# A helical minibinder against a MarR family regulator

The target is a DNA-binding transcriptional regulator of the MarR family from Paraburkholderia, possibly one domain of the full protein.

Target sequence: MPYSLTEMRILRELASNSADTAAALARNLSLDSGYLSRILTGFEQRALISREPSKADARQTLLRLTEGGRAAYAALATAAIGNIESMLARLTKDEQARLVEAMRVVQQLLS

Starting binder, 65 residues: MSDDEQRRELKRQLFELFMTSDGRELAKILAAALRAAGFDEGLSDEEVLRAGARVADRIAERIVS

The predicted pose of the binder on its target:
């Protein structure tokens, strides 16, 4: 895929409306602001996002996924889920059962 | 829940985990999973954490392949 996991996480944050500023993205994803700025510039150049001035604070820029950005993220998410399916399909039945048990423990620890 | 439903939920859980957690958090989470599954026998805590980080890297690589 032509995108890194970090780039996918950024697009997901925007698609889910979990963040709409560079500062929120940097905070939510623990990213260096300069590095994030370069990624966002690349996304804008590819027409995946747009920038708008905030009504509440004109010094603040809001980030939005474009229609193309939403389509790109949907395709990436579909491909990522397919790659997970392929990875799981290589496991034996016993290995899959062990993984299911391990994930149940993870869910308990994260609850 | 059927076996098919469990597999679909596992896919969703792995996708969500990797989209929402940074690399240090993933290493700790997967180390805990390795311990729970009994893959920590004969390993120090540091060794289990390194194994968790390696598993996380391999899964991430496959997710974006």
């Amino acid at each position: 895929m032509p995108y890194s996991l970090t780039e996918m996480r950024i697009l997901r944050e925007l698609a889910s409306n979990s963040a709409d500023t560079a500062a929120a993205l940097a905070r939510n994803l623990s990213l260096d602001s300069g590095y994030l700025s370069r990624i966002l510039t690349g996304f804008e150049q590819r027409a995946l996002i747009s920038r708008e001035p905030s009504k509440a604070d004109a010094r603040q820029t809001l980030l939005r996924l474009t229609e193309g950005g939403r389509a790109a993220y949907a395709a990436l998410a579909t491909a990522a889920i397919g790659n997970i399916e392929s990875m799981l399909a290589r496991l034996t039945k016993d290995e899959q059962a062990r993984l299911v048990e391990a994930m149940r423990v993870v869910q308990q620890l994260l609850s | 829940m059927s076996d098919d439903e469990q597999r679909r939920e596992l896919k969703r859980q792995l996708f969500e985990l990797f989209m929402t957690s940074d690399g240090r958090e993933l290493a700790k989470i997967l180390a805990a999973a390795l311990r729970a599954a009994g893959f920590d026998e004969g390993l120090s805590d540091e060794e289990v954490l390194r194994a968790g980080a390696r598993v996380a890297d391999r899964i991430a690589e496959r997710i974006v392949s």

## The site

The site is mostly helical. It includes the target's amino terminus with Leu5, Met8, Arg9 and Arg12, a stretch from Tyr73 to Ala89, and the carboxy-terminal region out to Leu110. The binder meets this surface with three helices.

All structures and effects here are computed: each call rests on how a structure prediction model judges the interface, and nothing is measured in a laboratory. Each variant carries one or two substitutions in the binder and is compared with the parent, the best design up to that point.

## Around target Arg9, Ile84 and Leu5

G23D, in binder helix 2, is predicted to be helpful. Gly23 has no side chain and makes no lasting contact with the target, whereas Asp23 forms a salt bridge with target Arg9. Next door, binder Asp22 gains a hydrogen bond to target Ser30. Arg9 already hydrogen-bonds to the binder's backbone at Phe18 and Ser21, so the new carboxylate probably reinforces an existing polar anchor. This variant becomes the parent.

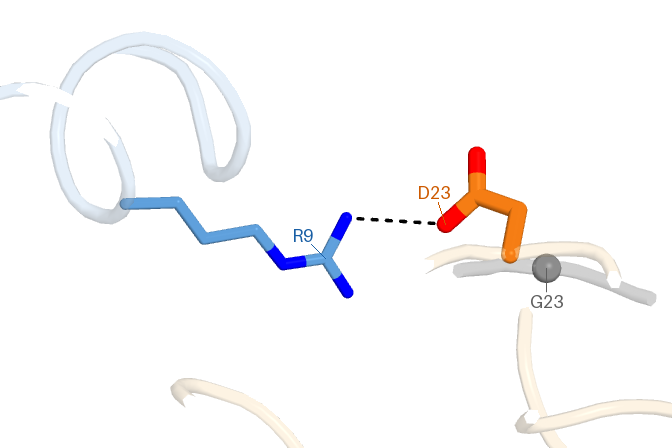
G23D beside target Arg9, with the old side chain in gray, the new one in orange and target residues in blue. Each close-up shows one of several predicted models, with close polar atoms joined by dashes; the text follows the consensus of the predictions, so the two can differ.

With D3I and F15A together in helix 1, the design ranks far lower, and the model can no longer place it on the target with confidence. In the parent, binder Asp3 forms a salt bridge with target Lys93, and binder Phe15 rests on target Ala77, Ala80, Ile81 and Ile84. Isoleucine cannot pair with a charge, and alanine cannot cover the surface that a ring does. Either loss could matter, and this variant does not separate them. Neither substitution is kept.

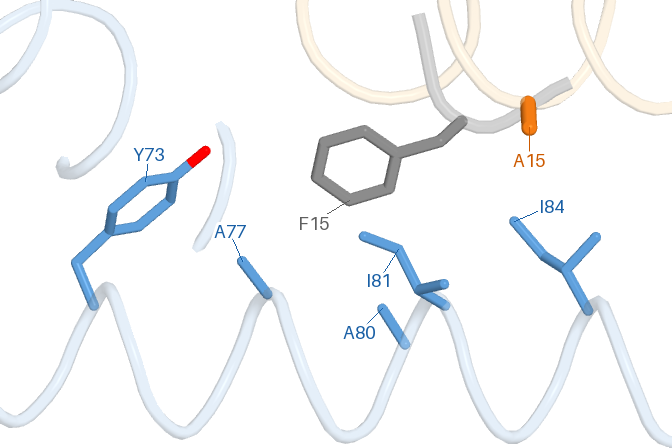
F15A, with the variant superimposed on the earlier design's pose, near target Tyr73, Ala77, Ala80, Ile81 and Ile84.

The pair K11E and A60R leaves predicted binding about the same. In helix 1, binder Lys11 lies against target Ile81, Ile84 and Glu85, forming a salt bridge with the last. Glu11 still touches Ile84 and Glu85 but sets one negative charge near another. In helix 3, Arg60 leans on target Leu5, which Ala60 only grazes. Either the salt bridge is worth little or the two changes offset each other. The parent stays as it is.

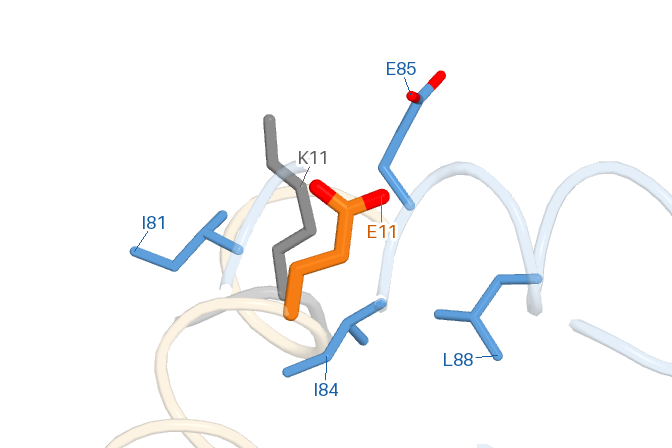
K11E among target Ile81, Ile84, Glu85 and Leu88.

Predicted affinity is lower when R7K is combined with V64E. Binder Arg7, in helix 1, lies against target Leu88, while Lys7 only brushes target Gln96. In helix 3, Val64 contacts target Met1 and Leu5 and shares a backbone hydrogen bond with Met1. Glu64 trades the Met1 interactions for contact with target Ser4 and a hydrogen bond to the backbone of Leu5. Binder Ile63 also shifts, reaching target Met8 but leaving Ala80 and Asn83. A carboxylate may suit this nonpolar corner poorly, although the loss at position 7 could equally be responsible. Both are set aside.

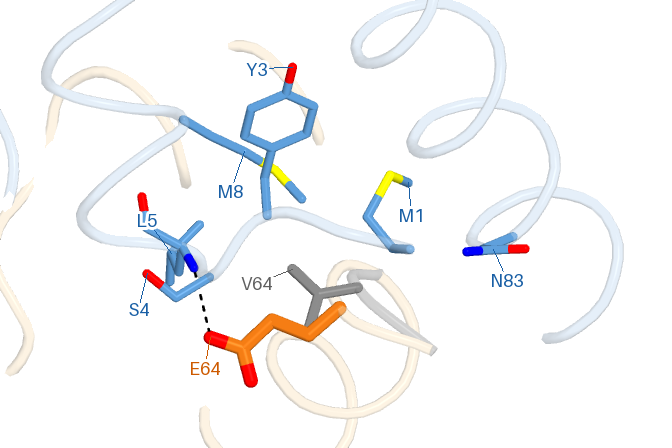
V64E near target Met1, Tyr3, Ser4, Leu5, Met8 and Asn83.

F15D makes the modelled interaction much weaker, and no reliable binding mode emerges. Here position 15 changes alone. The target patch of Ala77, Ala80, Ile81 and Ile84 offers a ring plenty of hydrocarbon but gives aspartate no charged partner to compensate for lost water. A need for a large nonpolar side chain would explain both this result and the earlier one involving alanine. The parent keeps Phe15.

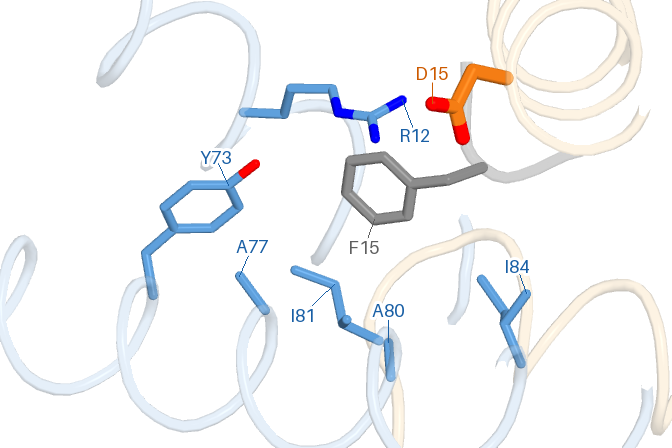
F15D with target Arg12, Tyr73, Ala77, Ala80, Ile81 and Ile84.

## Along the target's carboxy-terminal helix

A37M, in helix 2, ranks far higher. Binder Ala37 makes no consistent contact, but the longer Met37 reaches target Glu101 and Ala102. Methionine is flexible and nonpolar, so it can settle over a small alanine and the carbon portion of a glutamate. In helix 1, binder Asp3 and Gln6 also gain hydrogen bonds to target Gln96, and binder Gln13 meets target Gln107. The likely benefit is that methionine fills unused space and helps seat the binder along this helix. Met37 is carried forward in the new parent.

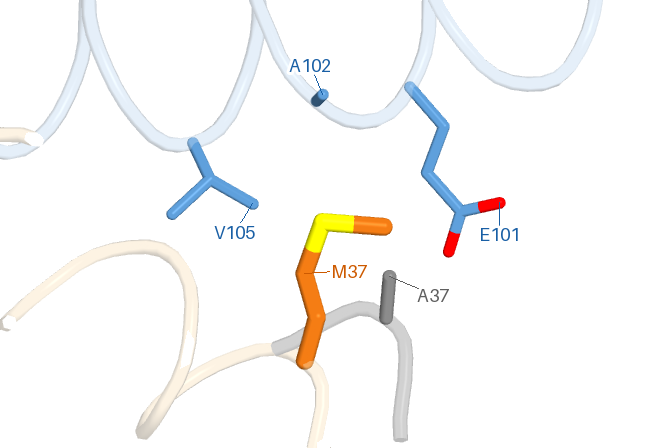
A37M beside target Glu101, Ala102 and Val105.

Predicted binding is weaker with I29F, also in helix 2. Binder Ile29 sits against target Val106 and Leu110. Phe29 keeps these and adds target Met103 and Gln107, yet the hydrogen bonds from binder Asp3, Gln6 and Arg7 to target Gln96 disappear. The rigid ring may be too bulky to fit without moving the binder. Touching more of the target does not guarantee a better fit, and Ile29 stays.

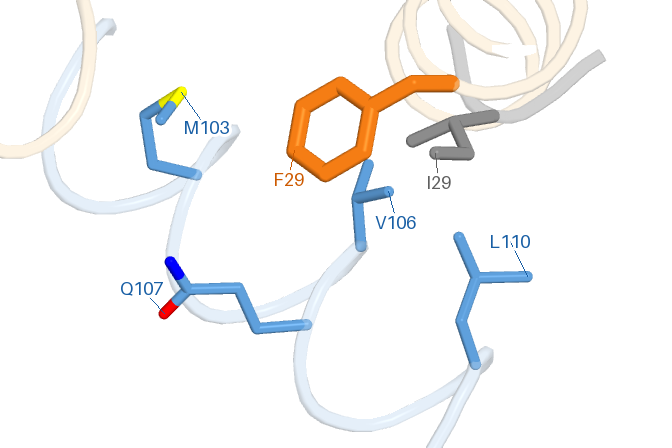
I29F among target Met103, Val106, Gln107 and Leu110.

L17F is predicted to be very harmful, leaving the model without a dependable placement for the binder. Leu17, in helix 1, contacts target Val106 in the parent. Phenylalanine is also hydrophobic, so shape is the likelier problem: a broad, flat ring may not fit where branched leucine does. With no trustworthy structure of the variant, that remains an inference. Leu17 is retained.

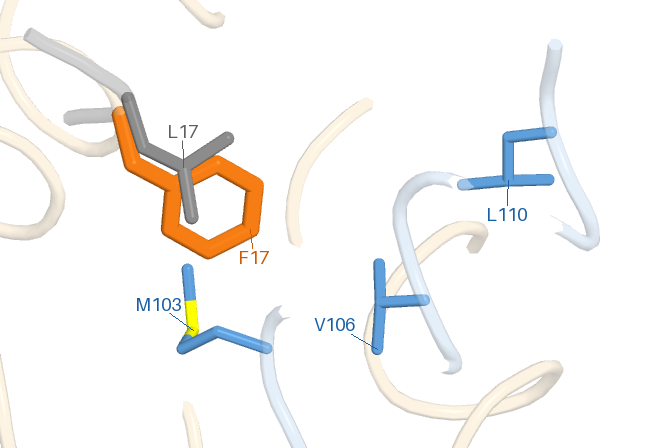
L17F near target Met103, Val106 and Leu110.

The substitution Q6D is predicted to be harmless, though it brings no gain. Binder Gln6, early in helix 1, hydrogen-bonds to target Gln96 and touches target Val100. The shorter Asp6 keeps only the Val100 contact. The hydrogen bond thus appears to contribute little, as often happens where water can replace a polar partner. The parent is unchanged.

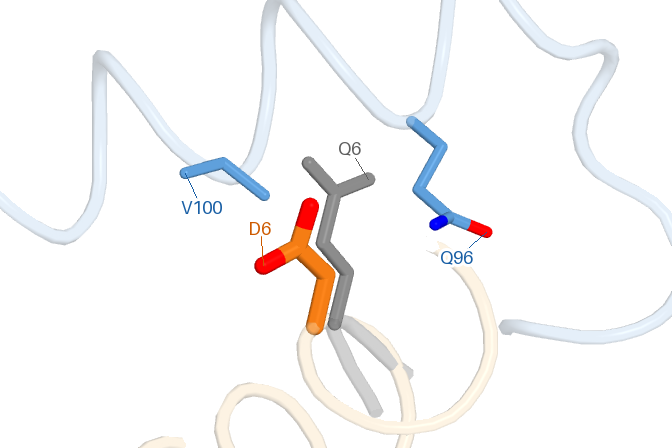
Q6D next to target Gln96 and Val100.

With M37G, predicted affinity is much lower. The contacts of binder Met37 with target Glu101 and Ala102 vanish, and Gly37 offers only a backbone hydrogen bond to target Arg98. The binder's hydrogen bonds to target Gln96 are lost too. Both alanine and glycine fare worse than methionine here, which suggests that the reach of the side chain matters. Glycine may also loosen helix 2. Met37 remains.

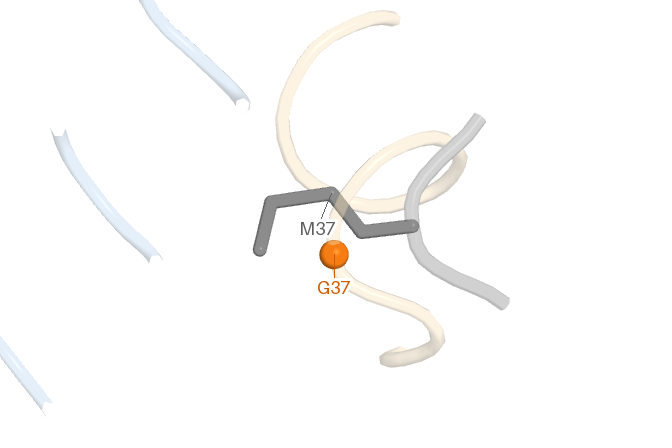
M37G, with the earlier binder superimposed on the new pose and no target residue near enough to be drawn.

## Helix 1 facing target Leu99 and Met103

The modelled interaction gets much weaker with L14F. Binder Leu14 sits against target Ile84 and Met103, and Phe14 keeps both while adding target Leu99. Meanwhile binder Gln6 loses touch with target Val100, and both it and Asp3 lose their hydrogen bonds to target Gln96. The contacts alone hardly account for so large a drop. Plausibly, leucine already fills the space and the ring pushes the start of helix 1 away. The variant is discarded.

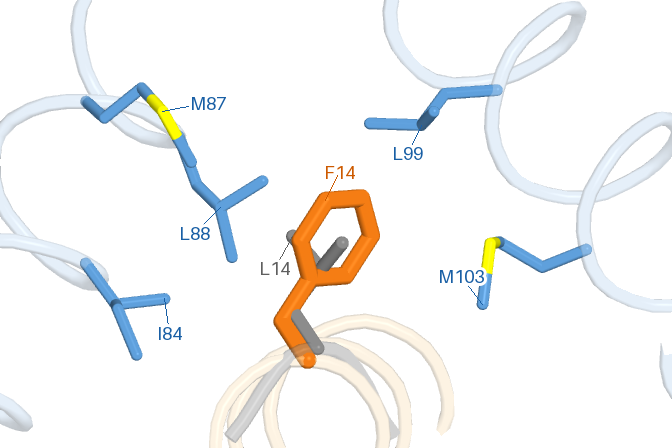
L14F among target Ile84, Met87, Leu88, Leu99 and Met103.

One helical turn earlier, L10A also ranks far lower. Binder Leu10 nests among target Leu88, Leu99, Val100 and Met103, whereas Ala10 scarcely reaches Val100. Binder Arg7 loses its contact with Leu88 as well. Shortening the side chain probably leaves a hydrophobic cavity, which a new hydrogen bond between binder Gln13 and target Gln107 does not offset. The parent keeps Leu10.

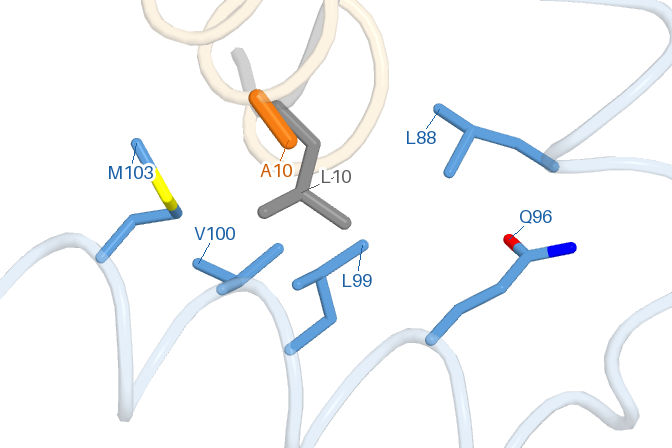
L10A with target Leu88, Gln96, Leu99, Val100 and Met103.

## The regions around target Arg12 and Glu85

E16N makes essentially no difference to predicted binding. Binder Glu16, in helix 1, forms a salt bridge with target Arg12, while the shorter, neutral Asn16 makes only glancing contact. This bridge seems dispensable, perhaps because both charges are almost as well satisfied by water. The parent carries on with Glu16.

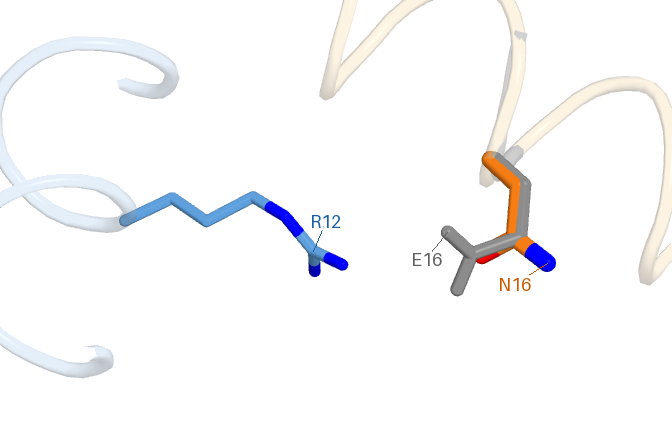
E16N beside target Arg12.

Together, M19L and D22Y are predicted to be very harmful, and the model finds no convincing arrangement of the complex. In the parent, binder Met19 in helix 1 lies against target Leu5, Met8 and Arg12. Binder Asp22, in the following loop, touches target Leu29 and Ser30 and hydrogen-bonds to the serine. Leucine changes the shape of one side chain, and tyrosine replaces a small charged group with a bulky ring. This variant alone cannot assign the cause, and it is not kept.

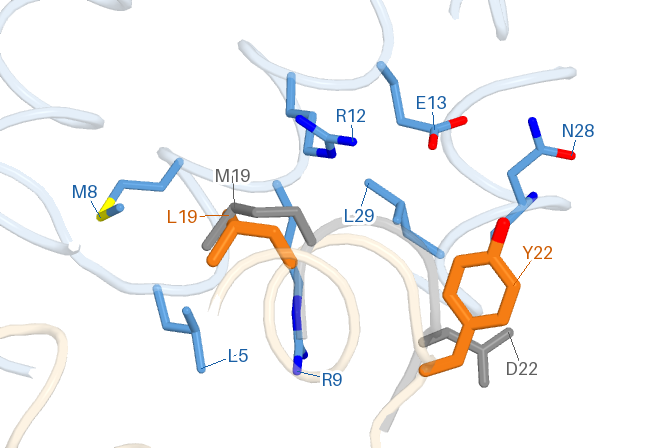
M19L and D22Y near target Leu5, Met8, Arg9, Arg12, Glu13, Asn28 and Leu29.

K11A gives stronger predicted binding. Ala11 keeps contact with target Ile84 and Glu85 but gives up Ile81 and the salt bridge that Lys11 makes. Binder Arg7 now reaches target Glu85 and Ala89, and binder Arg8 also meets Glu85. A small, helix-favoring residue may let these neighbors settle closer than a long side chain allows. This agrees with the earlier hint from K11E that the lysine's bridge is not essential. The hydrogen bonds to target Gln96 disappear here too, so their loss is a poor explanation for the drops seen in other variants. This design becomes the parent.

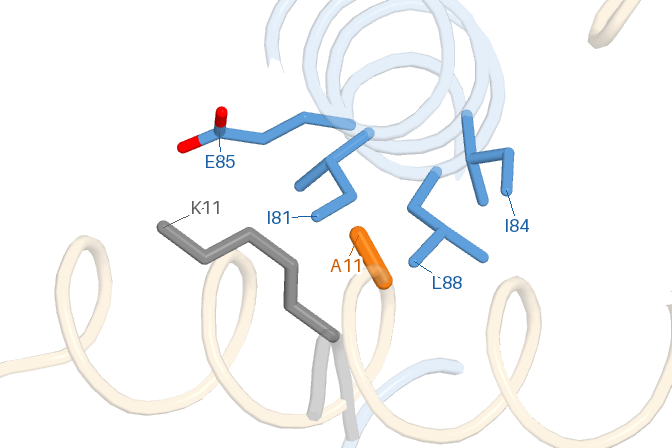
K11A among target Ile81, Ile84, Glu85 and Leu88.

Predicted affinity is far lower for L14R with L26V, and the binder's position becomes uncertain. In this parent, binder Leu14 is surrounded by target Ile84, Leu88 and Met103, while Leu26 in helix 2 only skims target Arg9. Putting a long, charged arginine in the hydrophobic pocket is the likelier cause, and as with L14F, a departure from leucine's size may matter. Valine could also disturb the binder's own fold, so the effects are not separable. Both leucines stay.

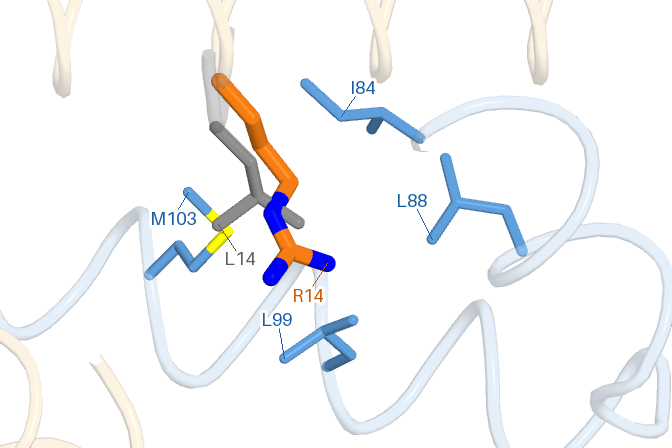
L14R with target Ile84, Leu88, Leu99 and Met103.

M19L paired with A33V ranks higher. Like Met19, binder Leu19 contacts target Met8, Arg9 and Arg12, but it exchanges Leu5 for Tyr73, which binder Phe15 no longer touches. In helix 2, Ala33 only grazes target Ala102 and Val106, whereas Val33 rests firmly on Val106. Binder Ala32 joins it there as Ile29 moves off. Both substitutions plausibly refine nonpolar packing, and neither can be credited alone. Since Leu19 is accommodated here, suspicion for the earlier M19L and D22Y result falls on the tyrosine, although the backgrounds differ. Both substitutions enter the parent.

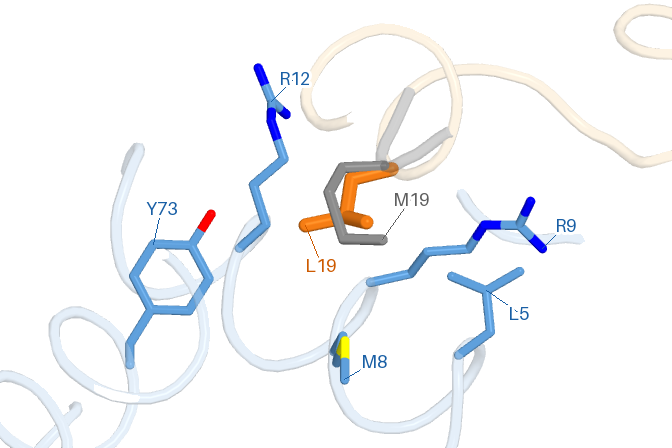
M19L among target Leu5, Met8, Arg9, Arg12 and Tyr73.

## Beside target Gln107 and Met87

The modelled interaction gets weaker with Q13R and I59T. Binder position 13, in helix 1, makes only marginal contact with target Gln107 as either glutamine or arginine. In helix 3, Thr59 touches target Met87 just as Ile59 does. Binder Val64 loses its backbone hydrogen bond with target Met1, while binder Ile63 gains one to target Asn83. These contacts do not clearly explain the result. Smaller, polar threonine may cover Met87 less well, but the arginine cannot be ruled out. Neither is adopted.

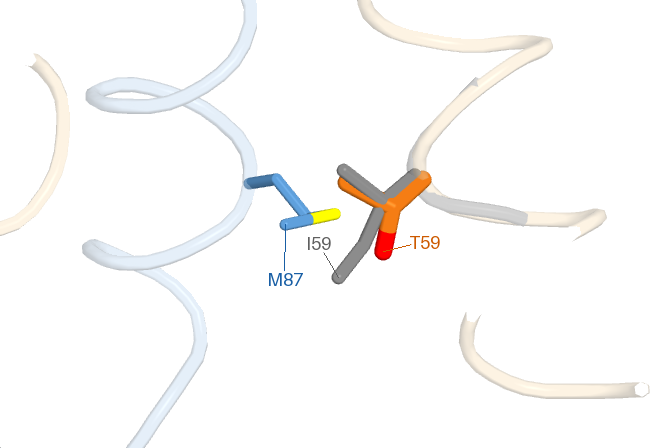
I59T beside target Met87.

## The resulting complex

The best design overall carries G23D, A37M, K11A, M19L and A33V. It ranks far higher than the starting binder, and its interface is predicted with confidence.

Final binder sequence: MSDDEQRRELARQLFELFLTSDDRELAKILAAVLRAMGFDEGLSDEEVLRAGARVADRIAERIVS

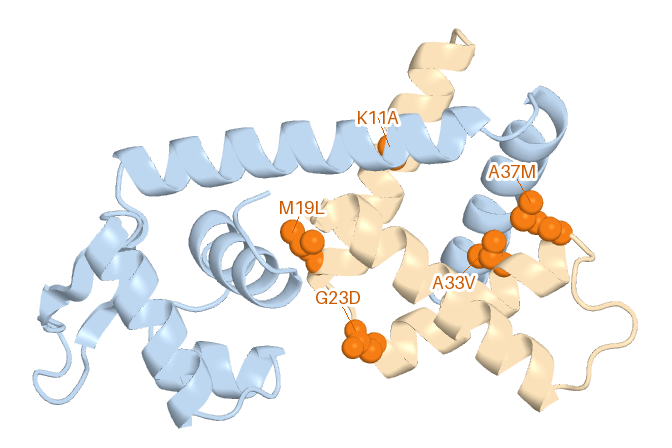
The whole final complex, with the target in pale blue, the binder in pale orange and side chains that differ from the start as orange spheres.

## What this target wants from a binder

The predictions favor a closely fitted hydrophobic face on binder helix 1. Leu10 and Leu14 fill the surface formed by target Ile84, Leu88, Leu99 and Met103, Phe15 covers the patch around target Ala77, Ala80 and Ile81, and position 17 prefers leucine to phenylalanine. At position 11, small alanine is favored over lysine.

On helix 2, the predictions favor a long, flexible, nonpolar side chain at position 37, reaching target Ala102, and isoleucine over phenylalanine at 29. Val33 against target Val106 and Leu19 near target Met8 and Tyr73 are supported as a pair. The charge with the clearest support is binder Asp23 opposite target Arg9, while the polar contacts of binder Gln6 and Glu16 appear optional. On helix 3, keeping nonpolar Ile59 and Val64 is the cautious choice, though that evidence comes only from double substitutions.

The predictions argue against shrinking binder Leu10 or Met37, placing a charge at position 15 or probably 14, and putting aromatic rings at 14, 17, 29 or probably 22. They favor added bulk where there is room to fill, and side chains of matching size where the surfaces already meet.